The binder covers a patch of an ASCH domain-containing protein made up of exposed strands, nearby loops and an acidic helix. The binder is an antibody Fv, and every structure and binding effect described here is a computational prediction, not a measurement.

Target: MDGLIIKKKWLDLIVNGKKTIEIRGSDTKKEGEKIYLLESGTHKIVATAVISATYPISCSDWSEEREEHCVDISYSDLKKRYKTPYAWVLSDVTPIKDIWYYKHPQGAVIWVKNVEVVNKN

Starting design: VH: QVQLPESGPRLVKPSETLSLTCSVSGEWFSDPRNRWTWIRQHPGKGLEWIGNILLSGTAEYSPSLKTRLTISIDTSKNQFYLRLNSATAADTAVYYCARWVSIKDEQIPYRTWALVWGQGTTVTVSS VL: DIVMTQSPLSLPVTPGEPASISCRSSQSLVFYDSYSTLDWYLQKPGQSPQLLIYLASNRDSGVPDRFSGSGSGTYFTLKISRVEAEDVGVYYCMQTKRYHPTFGQGTKVEIK

Backbone model:
């Protein structure tokens, strides 16, 4: 099962149920698939989720969906960062109750393929 | 072409559970992007989205039905199911199963989501 | 949810005459800053709904030229240039912007 690397700030909001839309610079082929949510920099496996939908996010979507994406910048600033920003909808977010760690492949920034669990508790 | 036959009891007594099955041809069922969807049409009224389910088991429900509604999926049988508890006369309708699918390619898609309908089955809720 | 509102709800027509149906959405249906994510369906008596128009203005395969769609953003129109007897039924607009559809109330077109 693949894992998505997310910074702790955003990952905490996702796990708390406040953030349901992750913002990325491209689409993904993993729509409909179950994934691990991986905390950036700590090698922790924090939760599982399903990417239940993806779509390019427009200026009006950005304004209307602020509560879901939780990102407090203008759409014009977003476009400076991403040529075509995408919404990845995260559903069925299930926290992992124990502390799990994964083996972080050298150079992985966004995705870890076939997450290897190396420590539990 | 996807075929989506609906099956289940056509007469349901008030307060009982309305239960329907949608069978899906196997070649389509394995795509995780498909949202296996229930839609209904009350007599003399329009179409109402009820809910959908992904292959993963992740389901979404219409807010008006959410408290009574369960949608489930069985990948070994290529079927997905509707269960609507505490049926009332207001639940009398034609029930459609459907495939709601994202259509994407390398270029800007000319069609983002498509709906492929089943044949529909009438369910009557009465004494 | 995106609310879809159709007008009129009932449309009696004489064969050979034009018909026009409007649809309004509670939110913009724009996709990729260019496409309007709105489909039109016809449900003939005793049948399931059949796609007529997708992305506001594109006819589905096999749909006669007398059907046309127009509009963008939040306001859309379906026109039938000359109504034929086979065109009777209920017409629905449906938004395709999100991962579940919502529908207009329907417009019943019938021959006078």
């Amino acid at each position: 099962m693949d894992g998505l690397i997310i910074k702790k700030k955003w990952l905490d909001l996702i796990v708390n149920g406040k953030k349901t839309i992750e913002i990325r610079g491209s689409d993904t082929k993993k729509e409909g698939e179950k994934i691990y949510l991986l905390e950036s920099g700590t090698h922790k496996i924090v939760a599982t989720a399903v990417i239940s939908a993806t779509y390019p996010i427009s200026c009006s979507d950005w304004s209307e969906e602020r509560e879901e994406h939780c990102v407090d910048i203008s759409y014009s600033d977003l476009k400076k960062r991403y040529k075509t920003p995408y919404a990845w909808v995260l559903s069925d977010v299930t926290p992992i109750k124990d502390i799990w760690y994964y083996k972080h492949p050298q150079g992985a920034v966004i995705w870890v393929k076939n997450v290897e669990v190396v420590n539990k508790n | 072409q996807v075929q989506l036959p609906e099956s289940g009891p056509r007469l349901v007594k008030p307060s009982e559970t309305l239960s329907l099955t949608c069978s899906v041809s196997g070649e389509w069922f394995s795509d995780p992007r498909n949202r296996w969807t229930w839609i209904r049409q009350h007599p003399g009224k329009g179409l109402e989205w009820i809910g959908n389910i992904l292959l993963s088991g992740t389901a979404e429900y219409s807010p008006s039905l959410k408290t009574r509604l369960t949608i489930s999926i069985d990948t070994s049988k290529n079927q997905f199911y509707l269960r609507l508890n505490s049926a009332t006369a207001a639940d009398t309708a034609v029930y459609y199963c459907a495939r709601w699918v994202s259509i994407k390619d390398e270029q800007i898609p000319y069609r983002t989501w498509a709906l492929v309908w089943g044949q529909g089955t009438t369910v009557t809720v009465s004494s | 949810d995106i609310v879809m509102t159709q007008s009129p709800l009932s449309l009696p027509v004489t064969p050979g005459e034009p018909a026009s149906i409007s649809c309004r959405s509670s939110q913009s249906l724009v996709f990729y800053d260019s496409y309007s994510t709105l489909d039109w369906y016809l449900q003939k008596p005793g049948q399931s709904p059949q796609l007529l128009i997708y992305l506001a203005s594109n006819r589905d395969s096999g749909v006669p030229d007398r059907f046309s769609g127009s509009g963008s953003g939040t306001y859309f129109t379906l026109k039938i240039s000359r109504v034929e007897a086979e065109d009777v039924g209920v017409y629905y607009c449906m938004q395709t912007k999100r991962y579940h559809p919502t529908f207009g109330q329907g417009t019943k077109v019938e021959i006078k």

Numbering runs sequentially along each chain. Binder residues are marked VH or VL, and unmarked residues belong to the target. The starting design is the initial running best.

## Round 1

Assess whether VH S102R with VL K97R is likely to gain or lose affinity.

Result: Likely to lose affinity. Beforehand, VH Ser102 grazes Glu31 and VL Lys97 forms a salt bridge with Asp61. The variant has no reliable pose, so contacts cannot explain the loss.

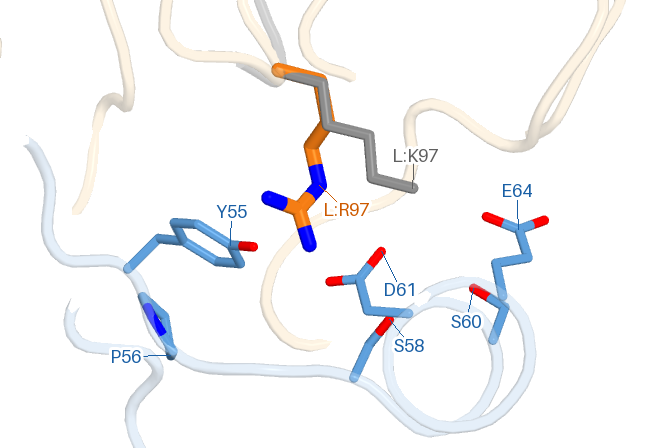
VL K97R overlaid on the earlier pose near Ser58 and Asp61, with the old side chain gray, the new orange and target residues blue. Throughout, dashed lines are the polar contacts of just the one model drawn; a bond that most other predictions lack is treated as absent in the text.

## Round 2

Do VH S56T, VL F31W and VL Y99R cost any predicted binding?

Result: No, predicted binding improves, and all three carry forward. VH Thr56 packs against Val50, which serine only brushed. VL Trp31 keeps the Pro56 contact, and VL Arg99 reaches Val89 as well as Ala53. Fuller packing may explain the shared gain.

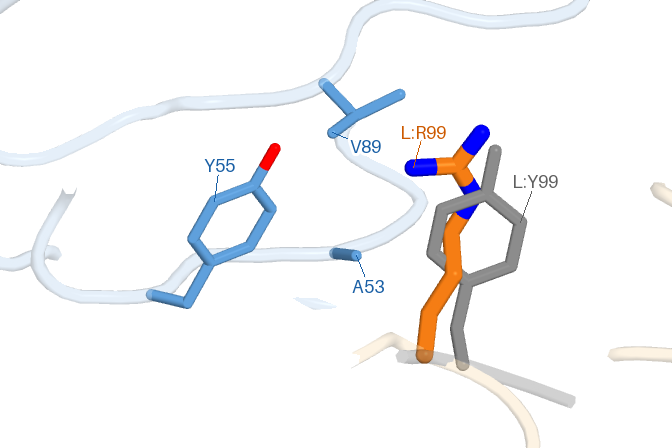
VL Y99R beside Ala53, Tyr55 and Val89.

## Round 3

Suppose VH S102R, VL K97R and VL R98K were present. Would the model show a poorer binder?

Result: No, a better predicted binder, which becomes the running best. VL Arg97 keeps lysine's bonds to Ser58 and Asp61. VL Lys98 bridges Asp61 and Glu64 but drops Glu65, and VH Arg102 finds no steady partner. These contacts do not explain the gain. Two of these mutations fared badly in round 1, so context seems to matter.

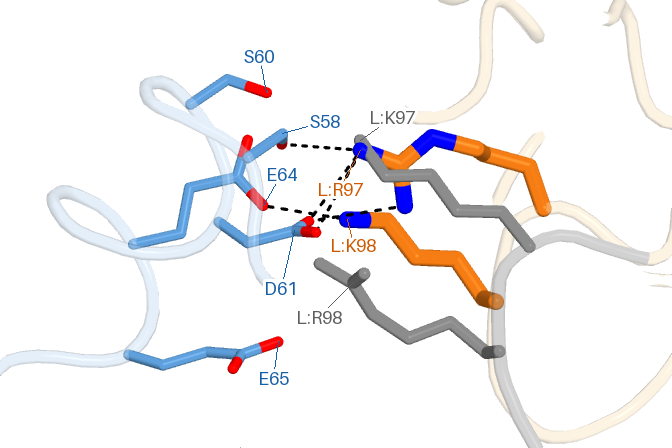
VL K97R and R98K beside Asp61, Glu64 and Glu65.

## Round 4

If the binder carried VH R35T, VH L54F and VL R97I, would predicted binding get stronger?

Result: No, it would weaken sharply, with no dependable pose. In the running best, VH Arg35 binds Glu31 and the Ser52 backbone, VH Leu54 rests on Ser52, and VL Arg97 binds Ser58 and Asp61. Removing two positive charges that face acidic residues is a plausible cause.

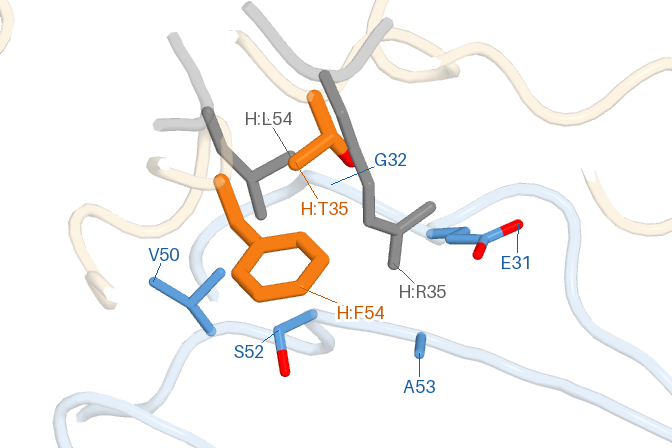
VH L54F and R35T overlaid on the earlier pose near Glu31 and Ser52.

## Round 5

Is my colleague right that VL Y32T with VL N58I is predicted to bind more poorly than the running best?

Result: No, it is predicted to bind more strongly, and both mutations stay. VL Tyr32 touches Pro56, Ile57, Ser58, Lys79 and Thr84, whereas threonine holds no steady contact. Neither residue at VL 58 engages the target.

Removing the ring may let the neighboring loop resettle. VL Arg97 trades its Ser58 hydrogen bond for one to the Pro56 backbone, while VL Lys98 swaps Glu64 for Glu65 and packs against Tyr55.

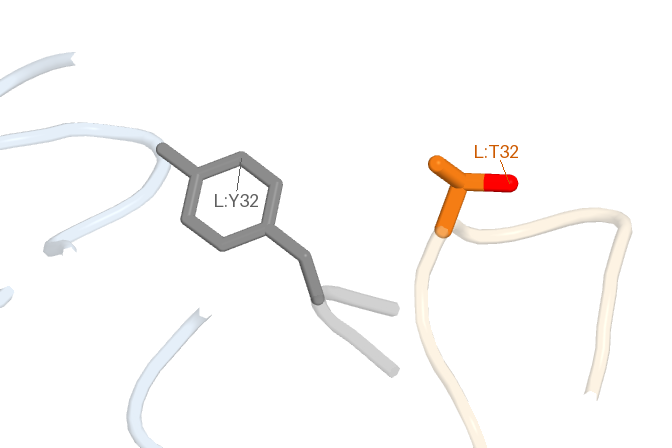
VL Y32T, with the old binder overlaid on the new pose and no target residue near enough to draw.

## Round 6

Do VH W28E and VL R99K weaken the modelled interaction?

Result: No, the modelled interaction tightens, giving a new running best. VH 28 has no steady contact before or after. VL Lys99 still lies against Val89 but lacks arginine's salt bridge to Glu68. The contacts leave this improvement unexplained.

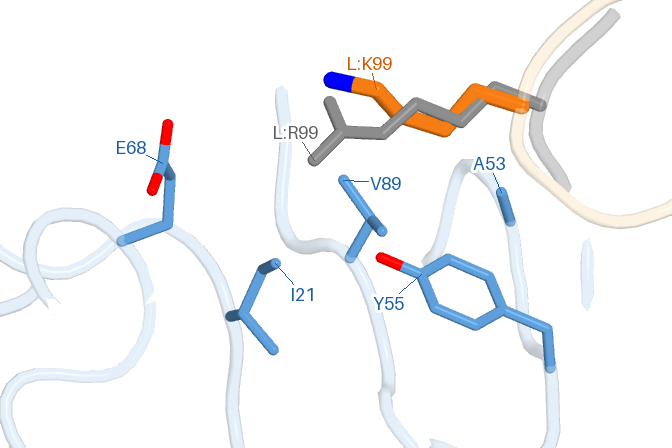
VL R99K beside Glu68 and Val89.

## Round 7

Assess whether VH L54H with VH T56S is likely to gain or lose affinity.

Result: Likely to lose a great deal. VH Leu54 packs against Gly32 and Ser52, and VH Thr56 against Val50, but the variant cannot be placed with confidence. The starting design manages with serine at VH 56, so the polar histidine ring is the likelier problem.

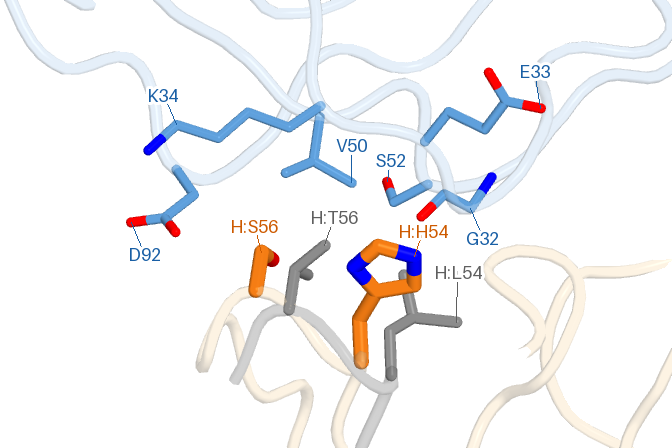
VH L54H and T56S overlaid on the earlier pose near Gly32, Val50 and Ser52.

## Round 8

Do VH R35K, VH R102Y and VL K98M cost any predicted binding?

Result: Yes, much of the predicted binding is lost. VH Lys35 preserves arginine's contacts. VH Arg102 by now bridges Glu31, and tyrosine gives that up. VL Met98 still packs against Tyr55 but, being uncharged, cannot bridge Asp61 and Glu65. The missing charges probably account for the drop.

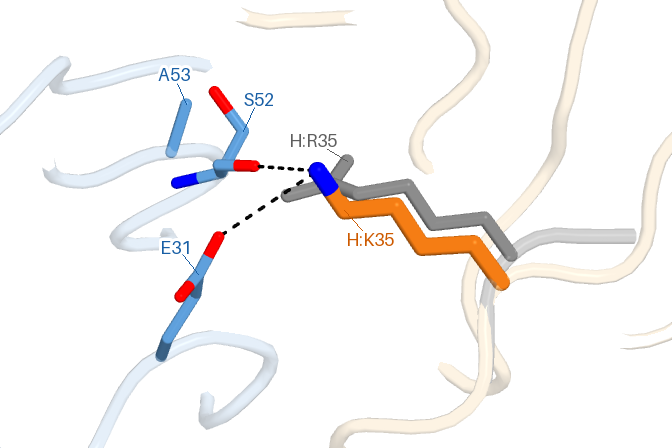
VH R35K beside Glu31, Ser52 and Ala53.

## Round 9

Suppose VH P109I, VL W31Y and VL H100F were present. Would the model show a poorer binder?

Result: No, predicted binding is about as good, and the running best stands. VL Tyr31 keeps tryptophan's packing on Tyr55 and Pro56, adding hydrogen bonds to Asp27 and the Thr54 backbone. VL Thr32 loses a Pro56 contact it has picked up. The other mutated positions make no steady contact.

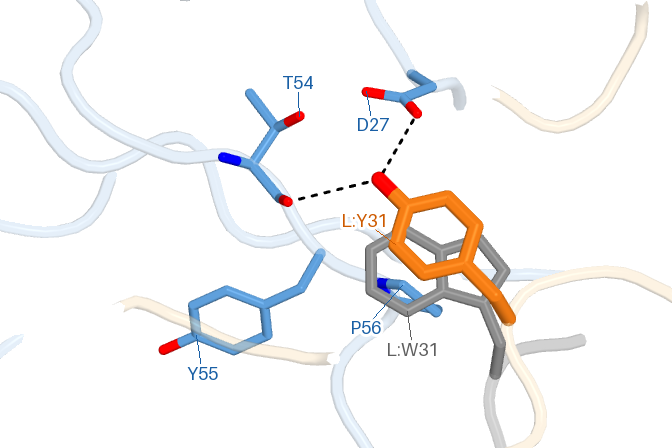
VL W31Y beside Asp27, Thr54, Tyr55 and Pro56.

## Round 10

If the binder carried VH R35K, VH R102L and VL K99H, would predicted binding get stronger?

Result: No, it would stay about the same, so none is kept. Both VH positions lose their salt bridges to Glu31, though VH Lys35 holds the Ser52 backbone. VL His99 keeps the Val89 contact. Since the Glu31 bridges look dispensable here, suspicion for round 8 shifts toward VL K98M.

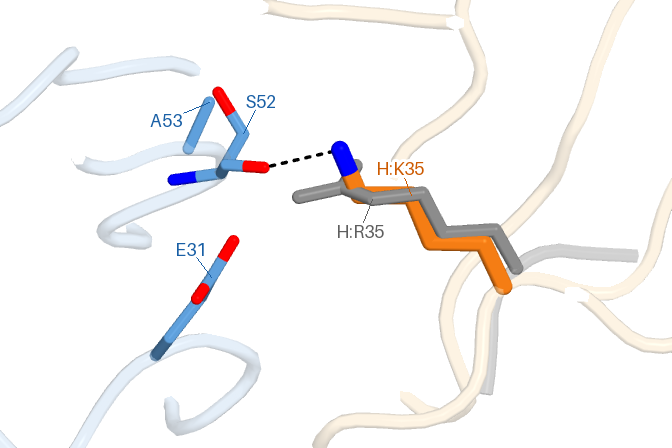
VH R35K with Glu31, Ser52 and Ala53.

## Round 11

Is my colleague right that VH R33S with VH R35K is predicted to bind more poorly than the running best?

Result: No, predicted binding is comparable, and the running best is unchanged. VH 33 only skims Glu31 as either residue. VH Lys35, long and positive like arginine, reaches both Glu31 and the Ser52 backbone.

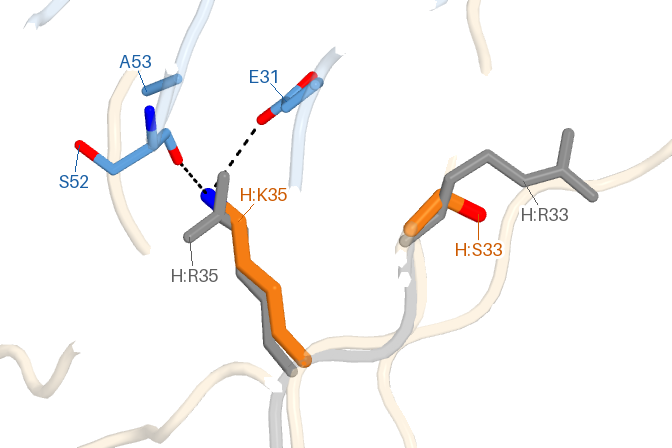
VH R35K and R33S near Glu31 and Ser52.

## Round 12

Do VH P32F, VH R35F and VH T58I weaken the modelled interaction?

Result: Yes, the modelled interaction weakens greatly, and no trustworthy pose emerges. In the running best, VH Pro32 rests on Glu33, VH Arg35 binds Glu31 and Ser52, and VH Thr58 hydrogen-bonds to Asp92. The new side chains cannot donate hydrogen bonds, and the rings may crowd the strands.

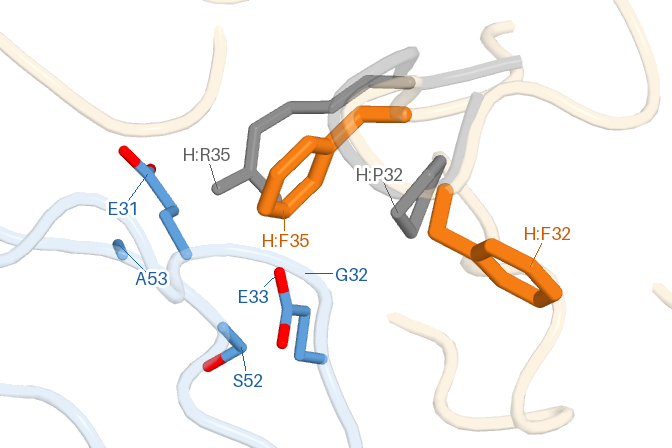
VH P32F and R35F overlaid on the earlier pose near Glu31, Glu33 and Ser52.

## Round 13

Assess whether VH R35K with VH P109L is likely to gain or lose affinity.

Result: Likely neither, and the running best remains. VH Lys35 loses the Glu31 bridge but again keeps the Ser52 backbone bond, perhaps the more important contact. VH 109 has no steady partner either way.

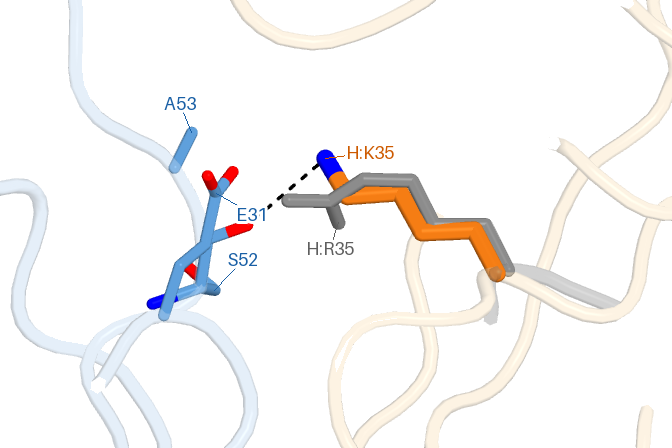
VH R35K near Glu31, Ser52 and Ala53.

## Round 14

Do VH R33S and VH W113G cost any predicted binding?

Result: No, predicted binding holds, though neither mutation is adopted. VH 33 still just grazes Glu31, and VH 113 makes no steady contact as either residue. Elsewhere, VH Pro32 gains Gly32 while VL Thr32 loses Pro56.

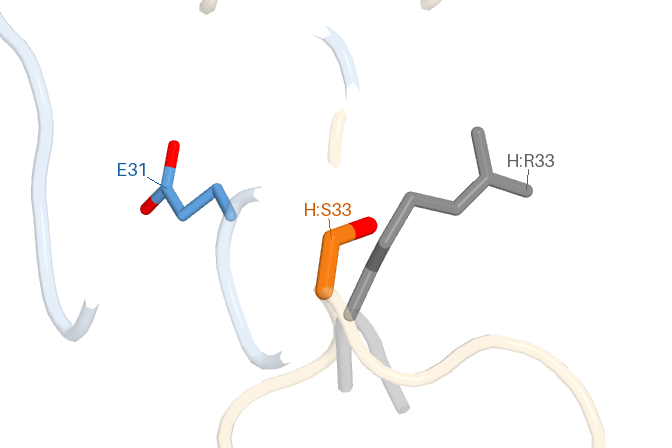
VH R33S near Glu31.

## Round 15

Suppose VH R33L, VH L54F and VL K98Y were present. Would the model show a poorer binder?

Result: Yes, a far poorer predicted binder, lacking a credible pose. VH Arg33 has little contact to lose. The likelier causes are a ring replacing VH Leu54 against Gly32 and Ser52, and the loss of the VL Lys98 charge facing Asp61 and Glu65.

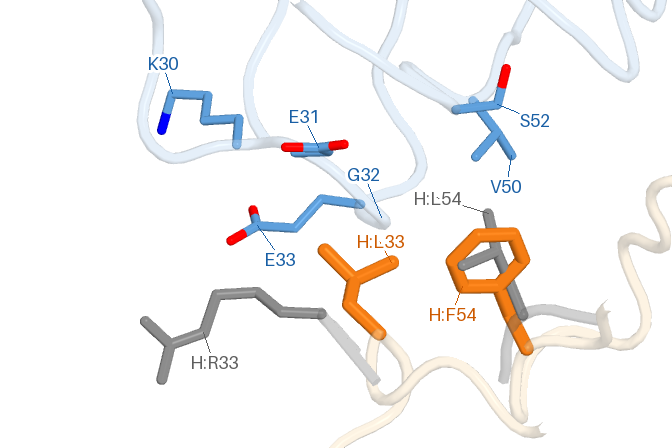
VH R33L and L54F overlaid on the earlier pose near Glu31, Gly32 and Ser52.

## What the target wants

The best design overall comes from round 6 and is predicted to bind far better than the start. It carries VH W28E, S56T and S102R, and VL F31W, Y32T, N58I, K97R, R98K and Y99K.

Final design: VH: QVQLPESGPRLVKPSETLSLTCSVSGEEFSDPRNRWTWIRQHPGKGLEWIGNILLTGTAEYSPSLKTRLTISIDTSKNQFYLRLNSATAADTAVYYCARWVRIKDEQIPYRTWALVWGQGTTVTVSS VL: DIVMTQSPLSLPVTPGEPASISCRSSQSLVWTDSYSTLDWYLQKPGQSPQLLIYLASIRDSGVPDRFSGSGSGTYFTLKISRVEAEDVGVYYCMQTRKKHPTFGQGTKVEIK

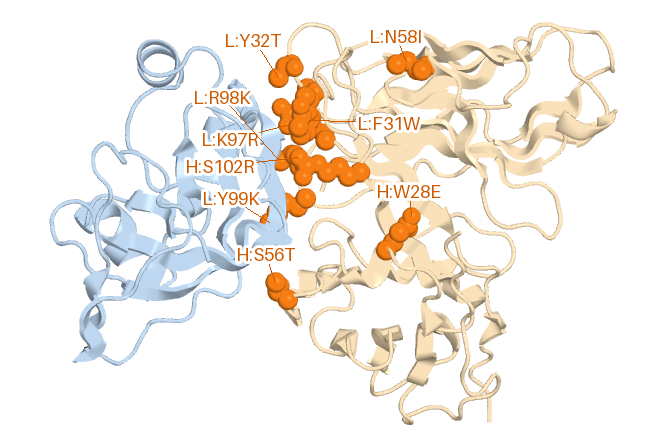
The final complex, with the target pale blue, the binder pale orange and side chains that differ from the start as orange spheres.

Because mutations always come in groups, preferences at single positions are inferences. The predictions favor positive side chains at VL 97 and 98, facing Asp61 and Glu65, and arginine or lysine at VH 35 to hydrogen-bond the Ser52 backbone.

For packing, they favor leucine at VH 54 against Gly32 and Ser52, threonines at VH 56 and 58 against Val50 and Asp92, and an aromatic ring at VL 31 over Tyr55 and Pro56. A small residue suits VL 32, and lysine or histidine at VL 99 covers Val89. VH 33, 102, 109 and 113 appear more forgiving.

The changes to avoid are rings at VH 54 and uncharged residues at VH 35, VL 97 or VL 98, since every variant carrying one is predicted to bind far worse.